Nanobody mutations against a Bacteroidota RNA-binding protein

The nanobody covers a largely helical surface of this RNA-binding protein, where hydrophobic side chains lie among polar and charged ones. All structures and binding effects described here come from computation rather than measurement.

Target: MRRSNTQSLSEVLKQYIEENRMERKLKEVDIVQGWENLLGKTIARYTRNIYIRNRILYVEITSAVVKNELFLMREEICRRINENAGDEMITRIVFK

Starting nanobody: EVQLVESGGGLVQPGGSLRLSCTASGMTSLISPMGWYRQAPGNQRELAATIELRIDINYADSVKGRFTISRDKNTVYLQMNSLKPEDTAVYYCHLALYTARGGTVDYWGQGTQVTVSS

A model of the two together, with the target as the first chain:
């Protein structure tokens, strides 16, 4: 941890912003990597790709039937993801 | 905490039908697998039917074609037709809750007796 009595306010603000951005990126990785644990192997089997962009979770599902079931539950899934993260990391989920 | 409340058991003659239902309360998981297990005297508890996402349905061979599992969100049903004396057992509702660390926590109902006799 860097400590300096000559550090400017601009430098302190830059460090704070970068630490916050890193913390959020780590939480995003946790969300993506934790999909199978949260939703189970059956859903993971049909999941081809997962990523977050602009606070939207994009999930590519290879079965139209599974996709429809997940779409109906998307708000509850979003809530569970944010609760597990301890922060409002995503605002909605898009199934494609 | 998840609680499972079963209903629909009873006494029926061979060839008859019963419909079991089980409602999960306190549940926050929208996709937990649910199902029915049964235990006859002297036997281990065995799977009768399971359902996940209304698309992944499994039956024990001994009940295929006679039992039908269905689900509406946190309520699961077991329609039991053409009942035989061999179906006599305590039927338990089951829910497997996925955890963030991986694996499941299993919840069981209190059991409902199904008796098939002349």
């Amino acid at each position: 941890m860097r400590r300096s009595n000559t550090q400017s306010l601009s430098e302190v603000l830059k460090q704070y912003i970068e630490e916050n951005r890193m913390e959020r990126k780590l939480k995003e990785v946790d969300i993506v990597q934790g999909w199978e644990n949260l939703l189970g192997k059956t859903i993971a089997r049909y999941t081809r790709n997962i990523y977050i962009r602009n606070r939207i979770l994009y999930v590519e599902i290879t079965s139209a039937v599974v996709k429809n079931e997940l779409f109906l539950m998307r708000e509850e899934i979003c809530r569970r993801i944010n609760e597990n993260a301890g922060d409002e990391m995503i605002t909605r989920i898009v199934f494609k | 905490e998840v609680q499972l409340v079963e209903s629909g058991g009873g006494l029926v003659q061979p060839g008859g039908s019963l419909r079991l239902s089980c409602t999960a309360s306190g549940m926050t998981s929208l996709i937990s697998p649910m199902g029915w297990y049964r235990q006859a005297p002297g036997n281990q508890r065995e799977l009768a039917a399971t359902i996940e996402l209304r698309i992944d349905i499994n039956y024990a061979d001994s009940v295929k074609g006679r039992f039908t599992i269905s689900r509406d969100k946190n309520t699961v049903y077991l329609q039991m037709n053409s009942l035989k004396p061999e179906d006599t057992a305590v039927y338990y509702c089951h829910l497997a809750l996925y955890t963030a660390r991986g694996g499941t926590v299993d919840y069981w109902g209190q059991g409902t007796q199904v008796t098939v006799s002349s």

Numbering is sequential along each chain, not by an antibody scheme. Mutated residues belong to the binder, and their contact partners to the target. Each mutant is built on and compared with the baseline, the best design so far.

1. Problem: Thr28 in CDR1 grazes Glu76 and Arg79. In CDR3, Tyr98 packs against Leu38, Leu39 and Gly40, and Gly102 brushes Asn37. What does T28A+Y98S+G102S do? Solution: Predicted binding is weaker. No reliable pose emerges, perhaps because serine cannot cover the surface that tyrosine does.

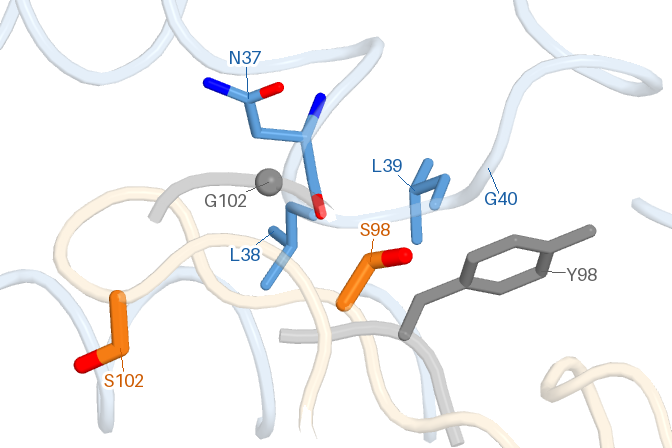
Y98S+G102S near target Asn37, Leu38, Leu39 and Gly40, with old side chains gray, new ones orange and target residues blue. These views use one predicted model apiece and draw its polar contacts as dashes; the text goes by what most predictions agree on, which may be fewer bonds.

2. Problem: Leu30 rests on Met73 and Glu76, while Thr99 skims Asn37 and Leu38. How does L30K+T99L fare? Solution: It underperforms in silico. Its placement is uncertain; a charge beside nonpolar Met73 may be unwelcome.

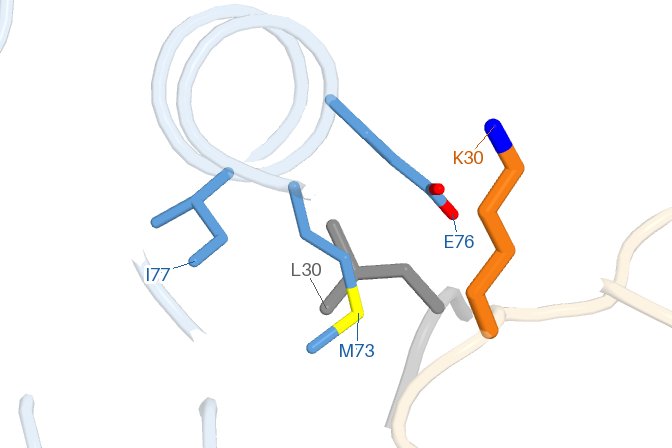
L30K near target Met73, Glu76 and Ile77.

3. Problem: Ser29 lies at the edge of Glu76 and Arg80, and Tyr98 covers Leu38 through Gly40. What follows from S29K+Y98D? Solution: The pair is predicted to impair binding. No dependable complex forms, and short, charged aspartate plausibly suits the leucines poorly.

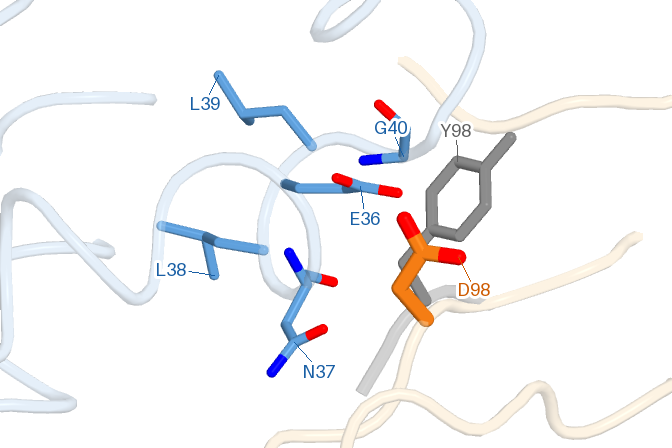
Y98D, overlaid on the baseline pose, near target Glu36 through Gly40.

4. Problem: Arg54 in CDR2 hardly reaches Glu69, and Gly102 hardly reaches Asn37. What about R54Y+G102A? Solution: Predicted binding is weaker. The pose becomes uncertain, which such marginal contacts do not explain.

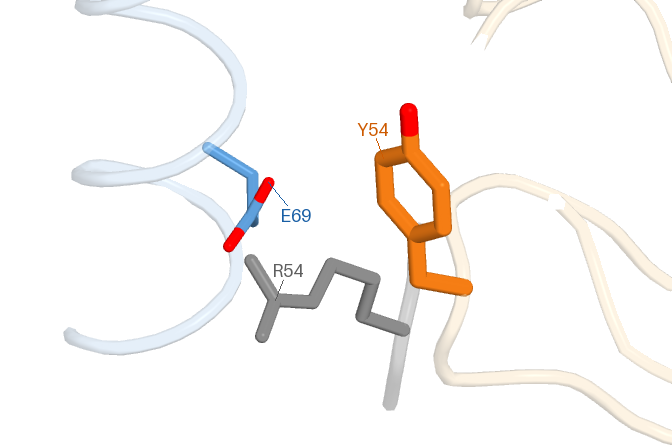
R54Y near target Glu69.

5. Problem: Thr28 grazes Glu76 and Arg79, Leu30 packs against Met73 and Glu76, and Arg54 brushes Glu69. How does T28E+L30A+R54H compare? Solution: It outperforms in silico and becomes the baseline. His54 packs against Glu69 and hydrogen-bonds to it, Ala30 retains Met73, and Glu28 meets Glu76 despite their like charges. The new bond may help, though no mutation is tested alone.

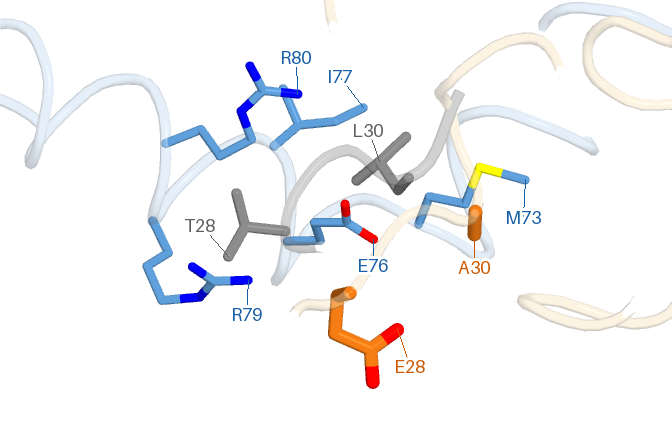
L30A+T28E near target Met73, Glu76, Arg79 and Arg80.

6. Problem: Asp56 in CDR2 hydrogen-bonds to Thr42. Tyr98 covers Leu38 through Gly40, its backbone bonding to Arg80. What does D56F+Y98R do? Solution: Predicted binding is far stronger, and both mutations carry forward. Phe56 packs against Thr42, Tyr46 and Val66. Arg98 keeps the old contacts, adds Asn37 and hydrogen-bonds to the Leu39 backbone. Covering more nonpolar surface probably helps outweigh the bonds to Thr42 lost by binder residues 52 and 56.

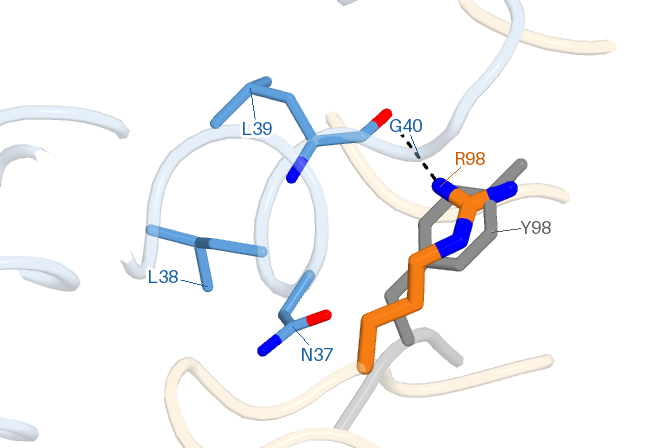
Y98R near target Asn37 through Gly40.

7. Problem: Ile55 sits against Val65, Val66 and Glu69, while Thr99 skims Asn37 and Leu38. What comes of I55M+T99F? Solution: Predicted binding is essentially unchanged, so the baseline stays. Met55 keeps the same partners and Phe99 remains peripheral, suggesting some tolerance at both positions.

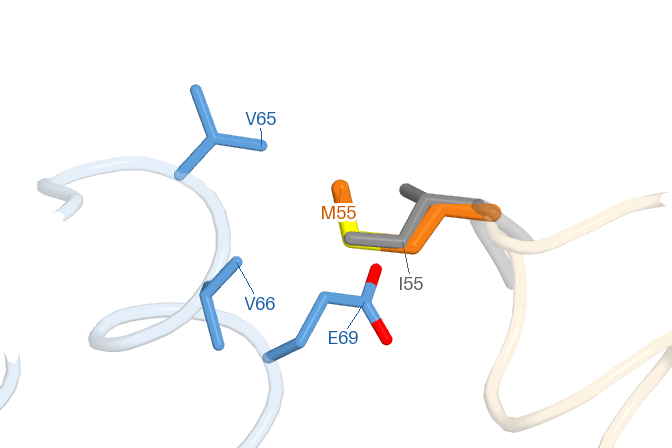
I55M near target Val65, Val66 and Glu69.

8. Problem: Ser29 grazes Glu76, and Glu52 now only brushes Leu39, Thr42 and Ile43. How does S29L+E52G fare? Solution: It underperforms badly in silico. No trustworthy pose remains. The original contacts are too light to explain this, so altered loop shape is a possibility.

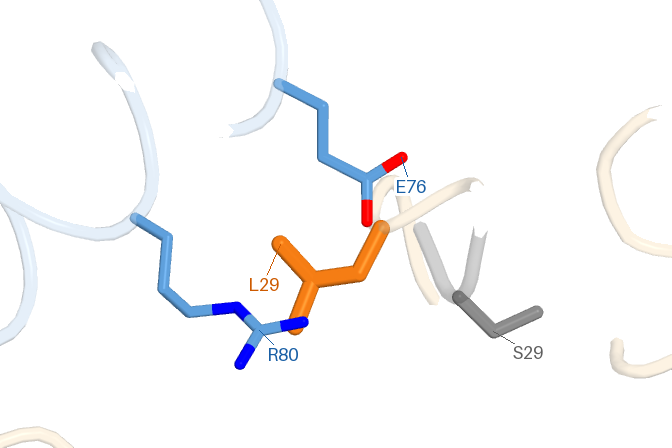
S29L, overlaid on the baseline pose, near target Glu76 and Arg80.

9. Problem: Glu28 now touches Glu76, forms a salt bridge with Arg79 and bonds through its backbone to Arg80. Phe56 covers Thr42, Tyr46 and Val66. What does the reversion E28T+F56D do? Solution: It is predicted to impair binding greatly. Thr28 scarcely reaches the target, and Asp56 regains its Thr42 bond but leaves Tyr46 and Val66. Losing the salt bridge, the aromatic packing or both is the likely cause.

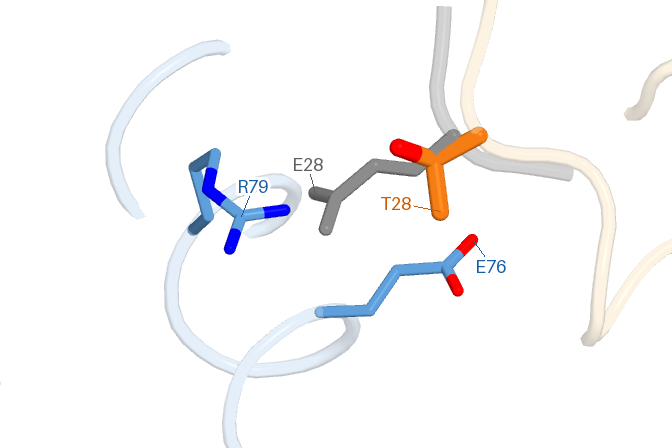
E28T near target Glu76 and Arg79.

10. Problem: Glu52 skims Leu39, Thr42 and Ile43, while Phe56 rests on Thr42, Tyr46 and Val66. What about E52W+F56L? Solution: Predicted binding is much weaker. The binder has no reliable placement; tryptophan may crowd the interface, or leucine may inadequately replace the ring.

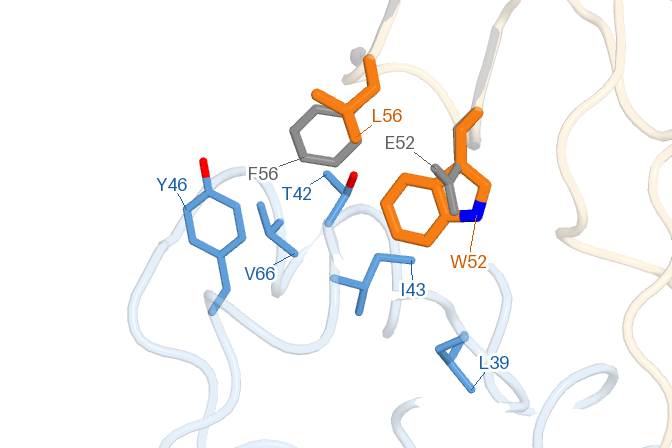
F56L+E52W, overlaid on the baseline pose, near target Leu39, Thr42, Ile43, Tyr46 and Val66.

11. Problem: Phe56 covers Thr42, Tyr46 and Val66, Leu97 grazes Arg80, and Arg98 spans Asn37 through Gly40. How does F56D+L97I+R98I compare? Solution: It greatly underperforms in silico. The pose is uncertain, plausibly because the phenyl ring goes and isoleucine cannot reproduce arginine's side-chain hydrogen bonding.

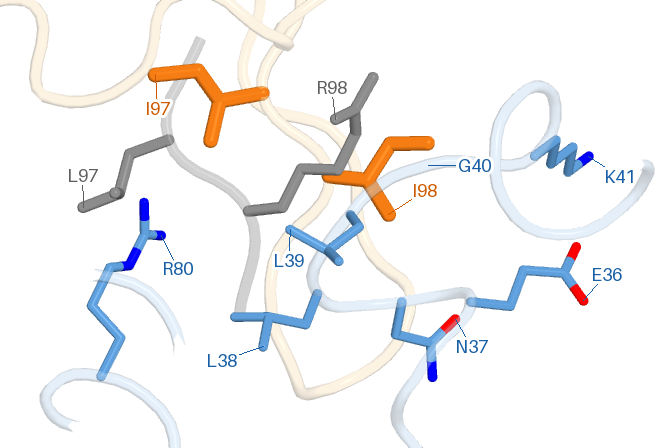
R98I+L97I near target Glu36 through Lys41 and Arg80.

12. Problem: Glu28 pairs with Arg79, and Ile55 contacts Val65, Val66 and Glu69. Binder Ile31 packs against Leu39, Met73, Glu76, Ile77 and Arg80, its backbone bonding to Glu76. What follows from E28Y+I31F+I55L? Solution: These mutations are predicted to impair binding severely. Tyr28 merely grazes Arg80, Phe31 trades Met73 for Leu38 and loses the backbone bond, and Leu55 keeps the same partners. The missing polar contacts in CDR1 may be responsible.

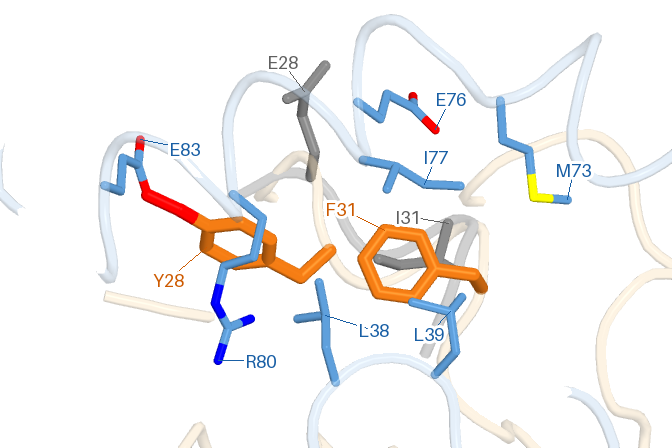
I31F+E28Y near target Leu38, Leu39, Met73, Glu76, Ile77 and Arg80.

13. Problem: His54 packs against and hydrogen-bonds to Glu69, while Phe56 covers Thr42, Tyr46 and Val66. What does H54N+F56W do? Solution: Predicted binding is far weaker. Trp56 keeps those partners and adds Ile43, but Asn54 nearly loses touch with Glu69. That loss is a likely cause, although the larger ring could also displace the loop.

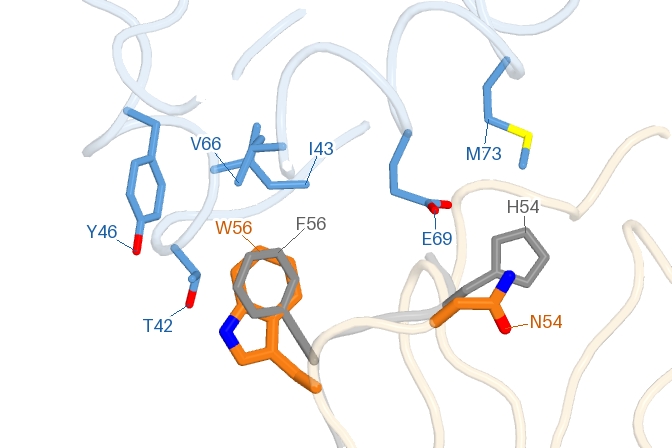
F56W+H54N near target Thr42, Ile43, Tyr46, Val66 and Glu69.

14. Problem: Ser29 brushes Glu76, Glu52 skims Leu39, Thr42 and Ile43, and Phe56 contacts Thr42, Tyr46 and Val66. How does S29I+E52Q+F56P fare? Solution: It underperforms by a wide margin in silico. No credible pose emerges; proline removes the aromatic surface and may distort CDR2.

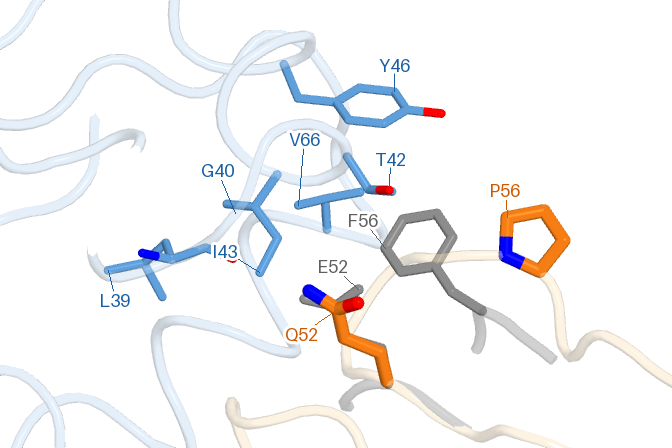
F56P+E52Q, overlaid on the baseline pose, near target Leu39, Thr42, Ile43, Tyr46 and Val66.

15. Problem: Binder Ile31 contacts Leu39, Met73, Glu76, Ile77 and Arg80. Ala100 in CDR3 touches Asn84 and bonds through its backbone to Asn37. What about I31M+A100L? Solution: The pair is predicted to improve binding and sets the new baseline. Met31 trades Met73 for Leu38 while keeping the backbone bond to Glu76. Leu100 adds target Ile31, Gly34 and Leu38, plus a backbone bond to Asn84. Fuller hydrophobic packing around Leu38 probably helps.

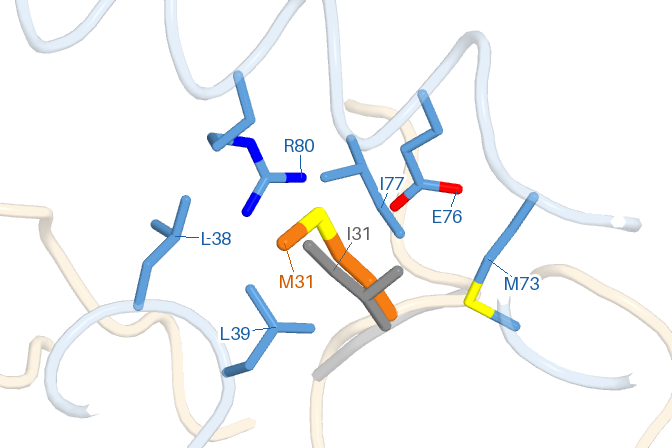
I31M near target Leu38, Leu39, Met73, Glu76, Ile77 and Arg80.

16. Problem: The Ala30 backbone bonds to Glu76, and Leu100 packs against target Ile31, Gly34, Leu38 and Asn84. What comes of A30N+L100Y? Solution: Predicted binding is much weaker. Asn30 hydrogen-bonds to Glu76 and Tyr100 to the target's Ile31 backbone, but the binder's backbone bonds from positions 30 and 31 to Glu76 and from 100 to Asn84 disappear. The larger side chains may unseat both loops.

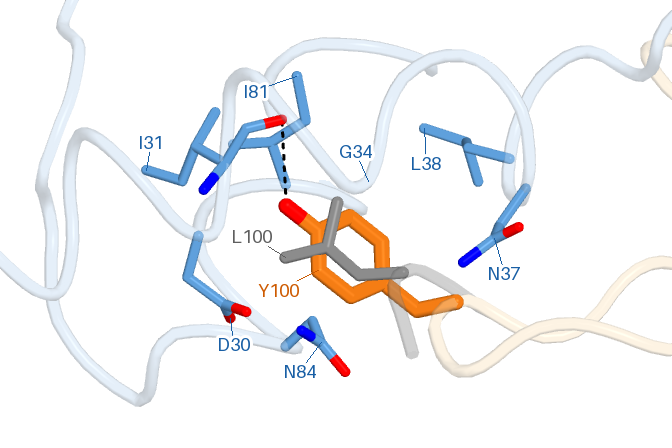
L100Y near target Ile31, Gly34, Asn37, Leu38 and Asn84.

17. Problem: Phe56 rests on Thr42, Tyr46 and Val66, and Gly102 grazes Asn37. How does F56H+G102A compare? Solution: It is predicted to impair binding substantially. His56 retains only Thr42, Ala102 stays peripheral, and CDR1 loses backbone bonds to Glu76 and Arg80. A smaller, more polar ring seems ill suited here, though Ala102 may contribute.

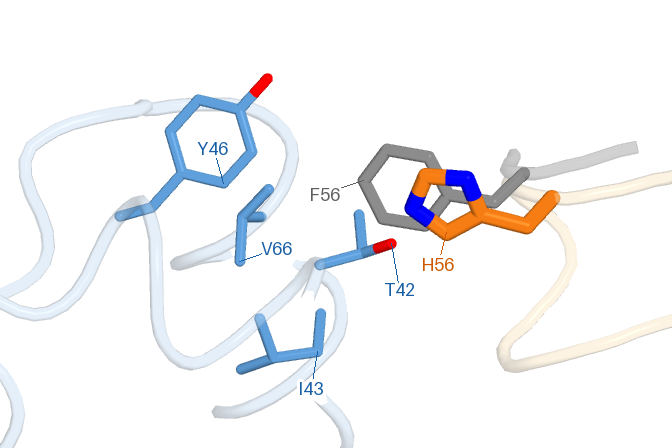
F56H near target Thr42, Ile43, Tyr46 and Val66.

18. Problem: The Ser29 backbone now bonds to Glu76, Glu52 skims Leu39, Thr42 and Ile43, and Arg101 brushes Asn37. What does S29R+E52R+R101Y do? Solution: It underperforms heavily in silico. The pose is unreliable, as with every mutant altering position 29 or 52, although neither is ever changed alone.

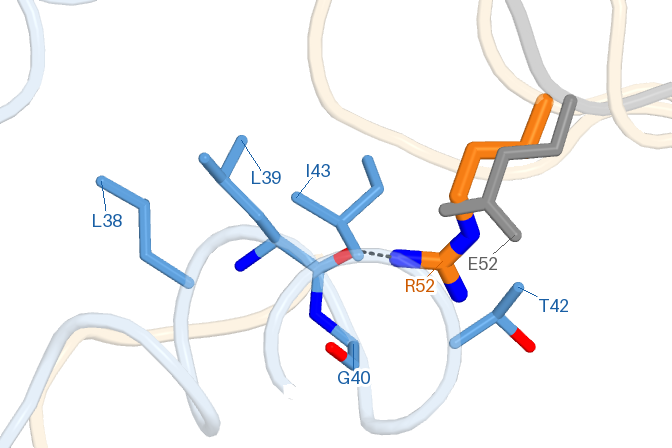
E52R near target Leu38, Leu39, Gly40, Thr42 and Ile43.

The best design is mutant 15, carrying T28E+L30A+I31M+R54H+D56F+Y98R+A100L. Its interface is modelled with confidence, and its predicted binding is far stronger than the starting nanobody's.

Final nanobody: EVQLVESGGGLVQPGGSLRLSCTASGMESAMSPMGWYRQAPGNQRELAATIELHIFINYADSVKGRFTISRDKNTVYLQMNSLKPEDTAVYYCHLALRTLRGGTVDYWGQGTQVTVSS

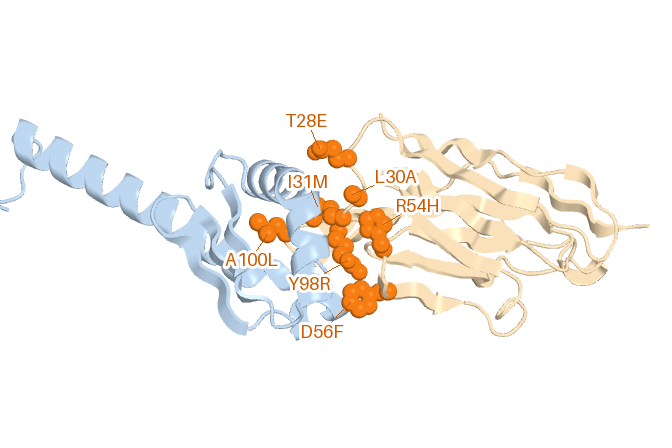
The final complex, with the target pale blue, the binder pale orange and side chains that differ from the start as orange spheres.

The predictions favor hydrophobic coverage bordered by hydrogen bonds. In CDR1, they favor Glu28 pairing with target Arg79, small residues at 29 and 30 whose backbones bond to Glu76, and flexible Met31 against Leu38, Leu39 and Ile77. In CDR2, they favor Leu53 on Ile43, Leu70 and Met73, His54 bonding to Glu69, isoleucine or methionine at 55 beside Val65 and Val66, and Phe56 on Thr42, Tyr46 and Val66. In CDR3, they favor long, hydrogen-bonding Arg98 along Asn37 through Gly40, and aliphatic Leu100 against target Ile31, Gly34 and Leu38.

Changes to avoid, each inferred from mutants with several mutations, are replacing Phe56, Glu28, His54, Ser29 or Glu52, shortening residue 98, and placing an aromatic ring at 31 or 100.